# Reshaping a minibinder's interface with a bacterial four-helix bundle

The starting design is an 88-residue minibinder that lays three β-strands and part of a helix against its target, a bacterial four-helix bundle protein.

Target: MQNLRNDLSERLLEFAANTIKLGARLGRTAAGRHVAGQLMRSGTSSGANYEEACGAESRPDFIHKLQIVLKEVKEPLYWLRLIQKASLIHPADQNLSALLQEATELANIVAKSIITARTPR

Starting design: DKEKAKKLLEKAISILETYFKRKIEKTNDPEEKKKLEERLEFYKKALKEIVGKYKKEGISGVQAVPISTKLVIVVEFVNGKLEINAVD

This is the structural model for those sequences.
Amino acid sequence: MQNLRNDLSERLLEFAANTIKLGARLGRTAAGRHVAGQLMRSGTSSGANYEEACGAESRPDFIHKLQIVLKEVKEPLYWLRLIQKASLIHPADQNLSALLQEATELANIVAKSIITARTPR
Amino acid sequence: DKEKAKKLLEKAISILETYFKRKIEKTNDPEEKKKLEERLEFYKKALKEIVGKYKKEGISGVQAVPISTKLVIVVEFVNGKLEINAVD
């Protein structure tokens, strides 16, 4: 993979793309369509909010915007867990498990960014 | 001033280098080593670009360079003062 895989903006964009792809697999039932819509909405909003945080003009503003990003990254994790619990996709599906892991890592990176921004110099 | 900013940047680069050297020492796979070296150079370049842009433009801003769940570098340029923070 390209050297840019660890750029958080690119990771959030790739995550969003993968939530869209996964959601497309859920269209056969009303329950699947509902969950797909929620996953796609929440999966795409976290990256957009991160881009807004990158425009911050002060440390308090940056921290505030990152807290919004953290909240937004955690929501797709709920919908991915629901997909797994309801067997809307086979529990052993590698794309589902990769997205669950990536959402967790992204949340932890955002949390670390908040901690680092709050730490006295 | 320019000398303080240079020292802050050099210190931040040293933190990146230490972090990646530890990871490189833990792997024997040449392909993984190459990827780690490329990541190191990417983050060094990114950090230099952020600091250079702030100094050239003088516009206040804060930005993170997130390396992993264990290391994020935060660059702050506010009221003409550069600060760089990292928590390991």
């Amino acid at each position: 993979m390209q050297n840019l895989r660890n750029d958080l903006s690119e990771r959030l964009l790739e995550f969003a793309a993968n939530t869209i792809k996964l959601g497309a697999r859920l269209g056969r039932t009303a329950a699947g369509r509902h969950v797909a819509g929620q996953l796609m909405r929440s999966g795409t909003s976290s990256g957009a909010n991160y881009e807004e945080a990158c425009g911050a003009e002060s440390r308090p503003d940056f921290i505030h915007k990152l807290q919004i990003v953290l909240k937004e990254v955690k929501e797709p994790l709920y919908w991915l867990r629901l997909i797994q619990k309801a067997s809307l996709i086979h529990p052993a599906d590698q794309n589902l498990s990769a997205l669950l892991q990536e959402a967790t890592e992204l949340a932890n990176i955002v949390a670390k960014s908040i901690i680092t921004a709050r730490t006295p110099r | 001033d320019k000398e303080k900013a240079k020292k802050l940047l050099e210190k931040a680069i040293s933190i990146l280098e230490t972090y990646f050297k530890r990871k490189i020492e833990k792997t024997n796979d040449p392909e993984e080593k190459k990827k780690l070296e490329e990541r190191l150079e990417f983050y060094k370049k990114a950090l230099k670009e952020i600091v250079g842009k702030y100094k050239k433009e003088g516009i206040s801003g804060v930005q993170a360079v997130p390396i992993s769940t264990k290391l994020v570098i935060v660059v702050e340029f506010v009221n003409g003062k550069l600060e760089i923070n990292a928590v390991d």

All structures and outcomes here are computed rather than measured, with each substitution judged by how a model rates the predicted interface.

On the binder's first strand, Val62 forms a backbone hydrogen bond with target Ala56, Val62 and Ala64 lean on target Phe62, and Pro66 nestles against target Leu8 and Ile109. On the second strand, Val72 and Val74 lie along the target's C-terminal helix, while Glu76 forms a salt bridge with target Arg59. The third strand meets target Arg121 through Glu83 and Asn85, and Phe42, on the binder's second helix, rests against target Leu4.

Each design below is made from, and compared with, the parent: the best design up to that point. Substitutions always refer to the binder.

## The first strand and the target loop beside it

With S60Y, the design is predicted to bind more tightly than the start. Binder Ser60, on the first strand, only grazes target Glu57, whereas tyrosine spreads along target Ala56, Glu57, Ser58 and Arg59. Its broad ring probably covers surface that serine is too short to reach. Binder Pro66 also gains contact with target Asn6, and binder Glu83 forms a salt bridge with target Arg59. This design becomes the parent.

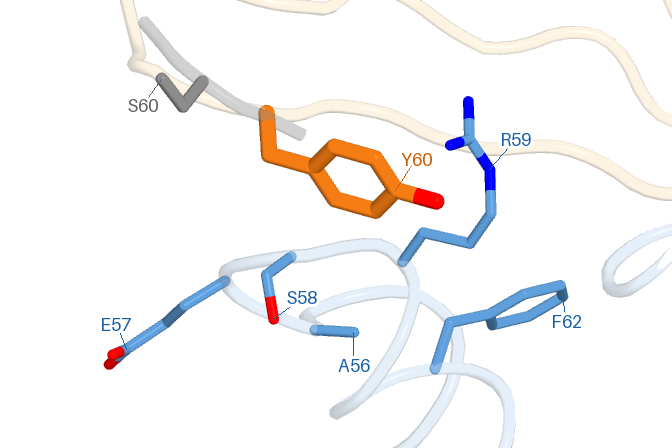
S60Y beside target Ala56 to Arg59 and Phe62, with the old side chain in gray, the new one in orange and target residues in blue. These views use one predicted model apiece and draw its polar contacts as dashes; a bond that most other predictions lack is treated as absent in the text.

Y60N+Q63F+V87R is strongly disfavored by the calculation. Binder Asn60 has no lasting contact with the target, and Phe63 gives up glutamine's hydrogen bond to target Asp7 for glancing contacts with target Tyr50, Cys54 and Phe62. In the binder's tail, Arg87 keeps the backbone hydrogen bond to target Lys112 but leaves target Thr119. Any of these losses could contribute.

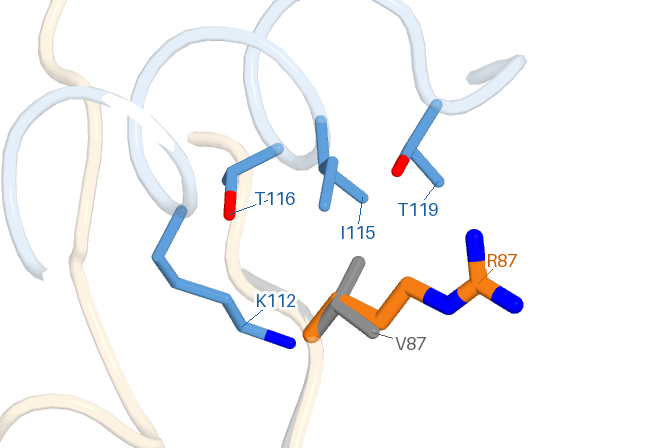
V87R with target Lys112, Ile115, Thr116 and Thr119.

## Along the target's C-terminal helix

Predicted affinity is far lower for V72H. In the parent, Val72 on the second strand sits against target Lys112 and Ser113; with histidine there, the model cannot place the binder reliably. A larger, more polar ring may not fit where the sheet meets the helix.

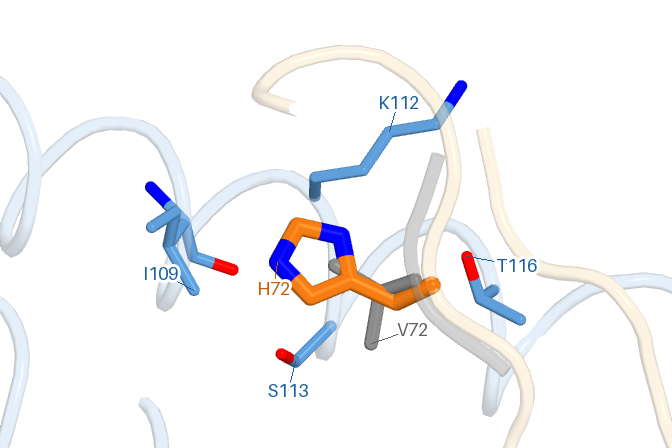
V72H laid onto the parent's pose, with target Ile109, Lys112, Ser113 and Thr116.

V87A makes the design much less likely to bind, by the model. Yet alanine in the binder's tail keeps both the backbone hydrogen bond to target Lys112 and the contact with target Thr119, and binder Ala64 even gains backbone hydrogen bonds with target Leu8 and Tyr50. The contacts do not explain this result.

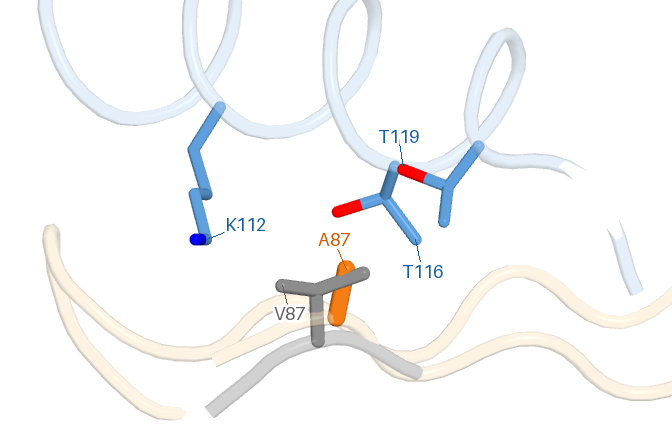
V87A with target Lys112, Thr116 and Thr119.

The P66L design is predicted to bind much more weakly. The parent's Pro66 fits against target Asn6, Asp7, Leu8 and Ile109, where the target's N-terminal segment approaches its C-terminal helix. With leucine, no dependable pose emerges. Proline's compact ring and restricted backbone may both suit this junction better than a longer, flexible side chain.

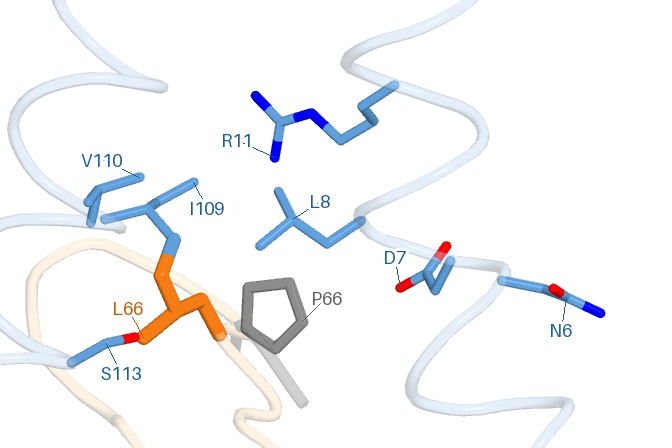
P66L among target Asn6, Asp7, Leu8, Arg11, Ile109, Val110 and Ser113.

## Both ends of the first strand

Y60L lowers predicted affinity sharply. Leucine abandons tyrosine's contacts with target Ala56 through Arg59 and merely brushes target Cys54. Binder Tyr43 and Pro66 also lose touch with target Asn6, and the salt bridge from binder Glu76 to target Arg121 disappears. Hydrophobic character alone seems unable to stand in for tyrosine.

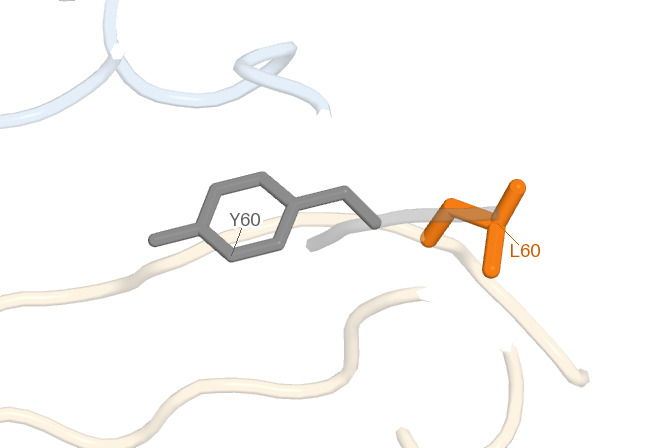
Y60L with the parent laid onto the new pose, and no target residue close enough to be drawn.

D1S+Y60D+K70E leaves predicted affinity about the same. Binder position 1 has no steady contact before or after, and Glu70, in a binder loop, retains the backbone hydrogen bond to target Lys112. Binder Asp60 loses tyrosine's contacts, but the binder's second helix gains others: Arg39 meets target Leu4, Tyr43 hydrogen-bonds to the backbone of target Arg5, and Ala46 meets target Asn6. These gains may offset the loss, which suggests that tyrosine is dispensable in some settings. The parent stays unchanged.

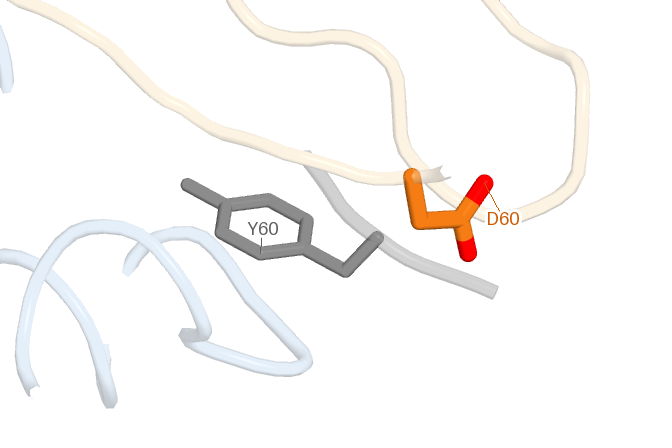
Y60D with the parent laid onto the new pose, where no target residue lies near enough to show.

The calculation strongly disfavors S68I. Binder Ser68, at the far end of the first strand, makes only light contact with target Ile109, and the isoleucine design has no well-defined placement. A bulky, β-branched residue may disturb the adjoining binder loop, though so faint a contact offers little evidence.

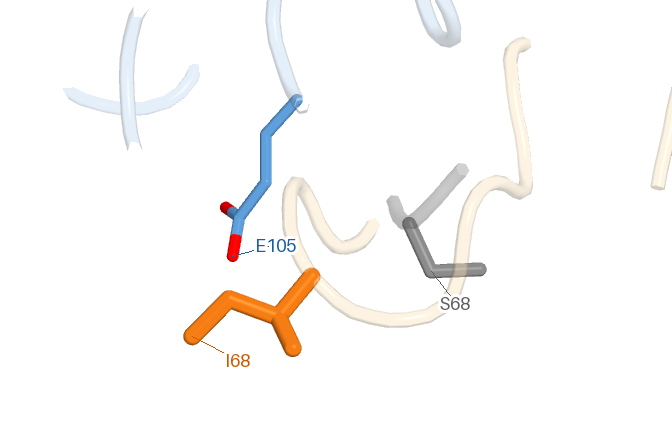
S68I laid onto the parent's pose, near target Glu105.

On its own, Y60N is predicted to bind more weakly. Asparagine holds on to target Glu57 but not to target Ala56, Ser58 or Arg59. Binder Val62 regains its starting backbone hydrogen bond with target Ala56, while binder Pro66 loses target Asn6 and Asp7. The decline is milder than with leucine, perhaps because the strand stays engaged with the target loop.

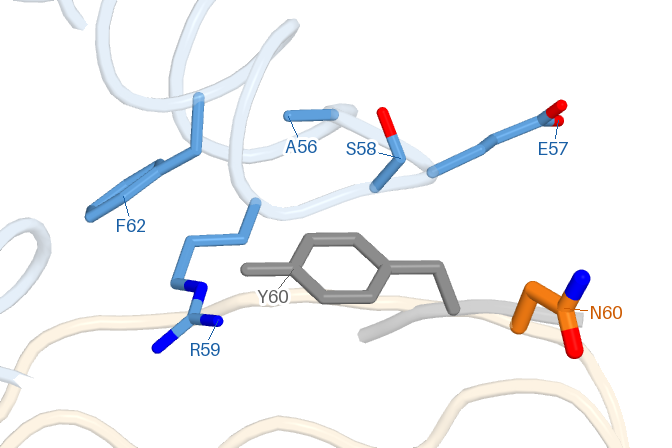
Y60N with target Ala56 to Arg59 and Phe62.

## Beside the target's N-terminal segment

Y43F+Q63M+P66L is far less likely to bind, by the model, which finds no trustworthy arrangement for the complex. In the parent, Tyr43 hydrogen-bonds to target Asn6 and Gln63 to target Asp7; phenylalanine and methionine lack their hydroxyl and amide groups. Since P66L alone has a similar effect, the cost of the other two substitutions is unknown.

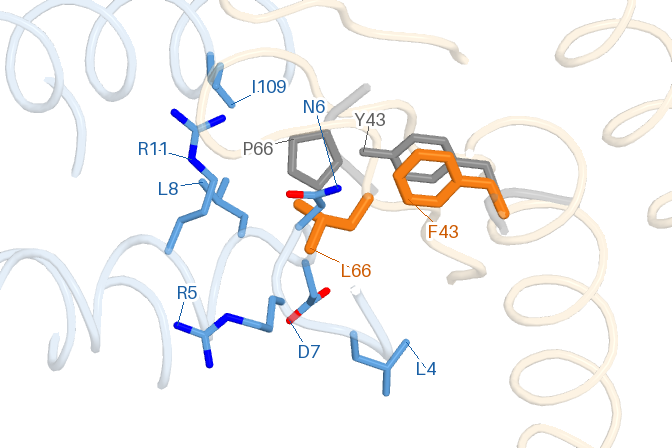
P66L and Y43F laid onto the parent's pose, with target Leu4 to Leu8, Arg11 and Ile109.

For Q63R, predicted affinity is much lower. Arginine turns the hydrogen bond with target Asp7 into a salt bridge, which looks attractive locally. However, the first strand appears to shift: binder Val62 now pairs with the backbone of target Cys54, and binder Tyr60 loses target Ala56, Glu57 and Ser58. The new charge pair probably does not repay that lost packing.

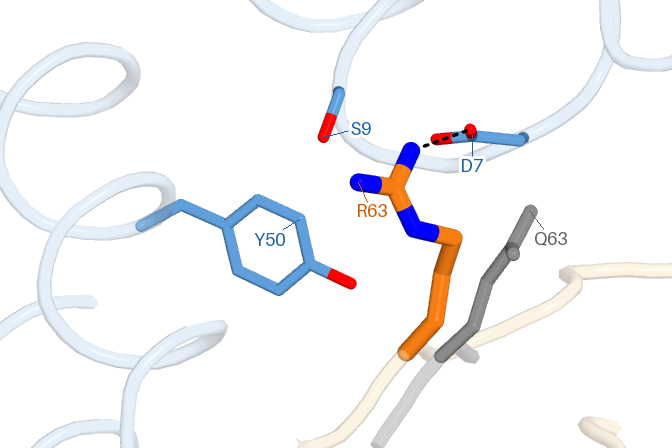
Q63R with target Asp7, Ser9 and Tyr50.

F42L+K70S+V78T is predicted to bind far more weakly. On the binder's second helix, Leu42 keeps a faint contact with target Leu4 but loses the one with target Asn6. Binder Ser70 preserves the backbone hydrogen bond to target Lys112, and Thr78, on the second strand, settles against target Glu57 where valine skimmed target Arg59. Again binder Val62 pairs with target Cys54 while binder Tyr60 leaves most of the loop. That shift may be the cause, but it cannot be traced to one substitution.

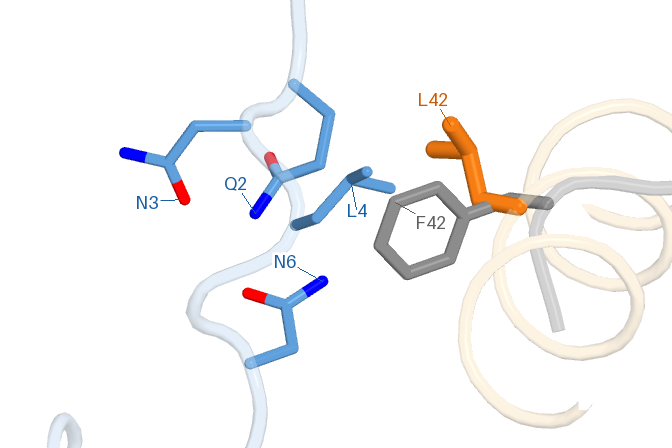
F42L with target Gln2, Asn3, Leu4 and Asn6.

## The target's arginines and the rim of the interface

Y60V+A64S+E76L is disfavored by the calculation. Binder Ser64 hydrogen-bonds to target Ser113 and, through its backbone, to target Leu8 and Tyr50, all of which alanine only brushes. Against this, binder Val60 scarcely reaches target Ala56, and binder Leu76 touches target Arg59 but cannot replace glutamate's salt bridges to target Arg59 and Arg121. Binder Glu83 loses its bridge to target Arg121 as well. The losses appear to outweigh the new hydrogen bonds.

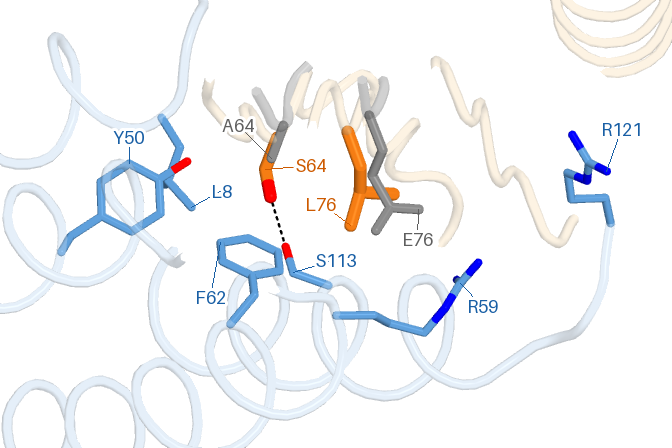
A64S and E76L with target Leu8, Tyr50, Arg59, Phe62, Ser113 and Arg121.

With Y60S+E76L+N85H, binding is much less likely, by the model, and the binder's position becomes uncertain. The design removes the tyrosine that covers the target loop, the charge that pairs with target Arg59 and Arg121, and the third-strand asparagine that lies against target Thr116 and Arg121. Their separate effects cannot be told apart.

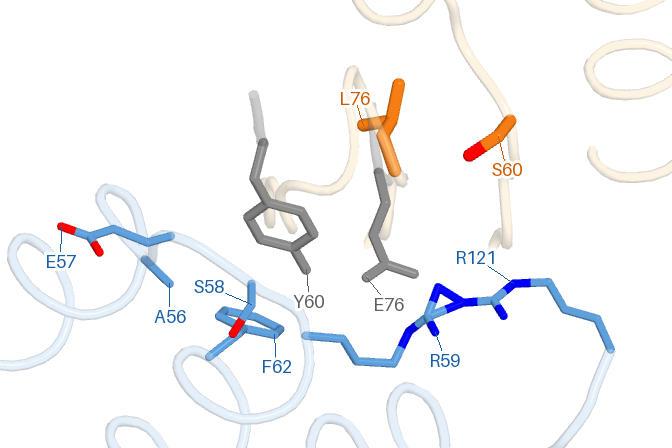
Y60S and E76L laid onto the parent's pose, with target Ala56 to Arg59, Phe62 and Arg121.

Predicted affinity is higher for R39Y+T69A+E83D. On the binder's second helix, Arg39 has no lasting contact, whereas Tyr39 rests on target Leu4, a suitable partner for an aromatic ring. Binder Ala69 sits more lightly than threonine against target Glu105 and Asn108, and binder Asp83, though shorter than glutamate, keeps the salt bridges to target Arg59 and Arg121.

Nearby, binder Tyr43 moves from target Asn6 to Leu4, binder Ala46 meets target Asn6, and binder Gln63 hydrogen-bonds to that asparagine's backbone. Binder Pro66 loses target Asn6, and binder Glu76 its bridge to target Arg121. A better fit around the target's N-terminal segment is a plausible explanation, although no single substitution can take the credit. All three are carried into the new parent.

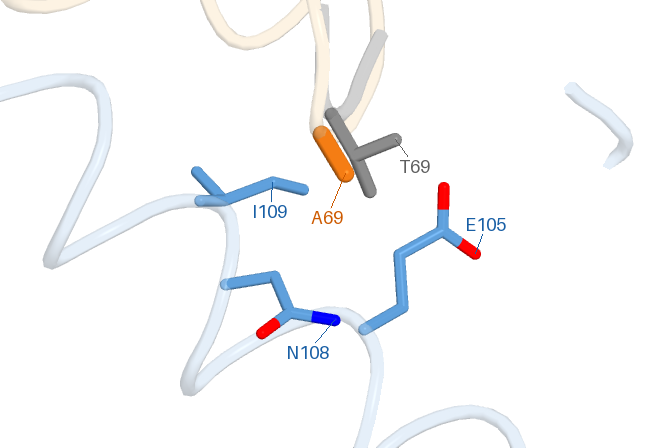
T69A with target Glu105, Asn108 and Ile109.

L36M+V62I+E76R is predicted to bind much more weakly than this parent, and the model settles on no convincing pose. Binder Leu36 has no steady target contact to lose, while V62I adds bulk where valine already meets target Phe62. E76R replaces the acidic partner of target Arg59 with another positive charge. Repulsion is a likely contributor, but this design does not isolate it.

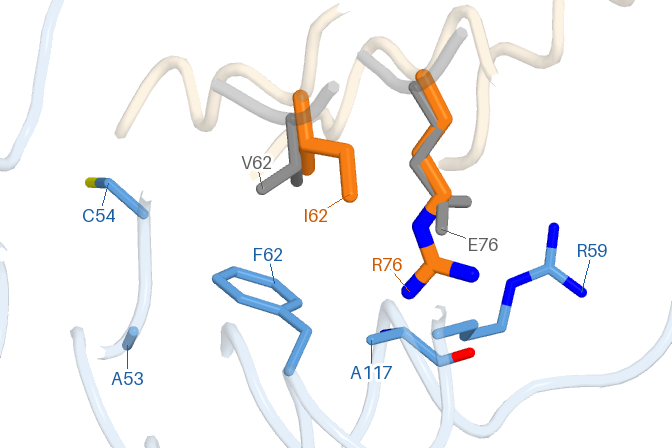
V62I and E76R laid onto the parent's pose, with target Ala53, Cys54, Arg59, Phe62 and Ala117.

## The interface as a whole

The best design overall carries R39Y+S60Y+T69A+E83D. It is predicted to bind far more tightly than the start, and its interface is modelled with confidence.

Final design: DKEKAKKLLEKAISILETYFKRKIEKTNDPEEKKKLEEYLEFYKKALKEIVGKYKKEGIYGVQAVPISAKLVIVVEFVNGKLDINAVD

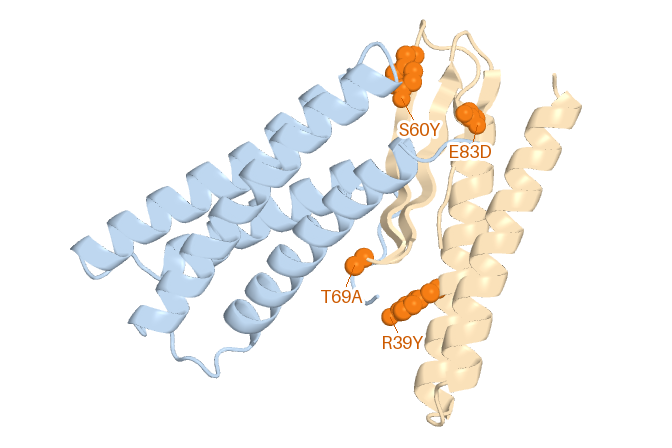
The whole final complex, with the target in pale blue, the binder in pale orange and the side chains that differ from the start as orange spheres.

The predictions favor a binder with compact side chains at the center of its sheet: Val62 against target Phe62, Ala64 pairing backbones with target Leu8, Pro66 against target Leu8 and Ile109, and Val72 and Val74 along the target's C-terminal helix. Aromatic rings fit at the edges. Binder Tyr60, covering target Ala56 to Arg59 and Phe62, is the only gain shown by a lone substitution, while binder Tyr39, Phe42 and Tyr43 gather around target Leu4.

Among the binder's polar positions, the favored pattern has acids at 76 and 83 facing target Arg59, with the latter also reaching target Arg121. It keeps a neutral Gln63 beside target Asn6 and Asp7, and Asn85 hydrogen-bonded to the target's C-terminal end.

The predictions argue against added bulk at binder positions 66, 68 and 72, against trimming Val87 and, less directly, against removing the acid at 76. They also disfavor arginine at binder position 63, where a new salt bridge comes with the loss of most of Tyr60's hold on the target loop.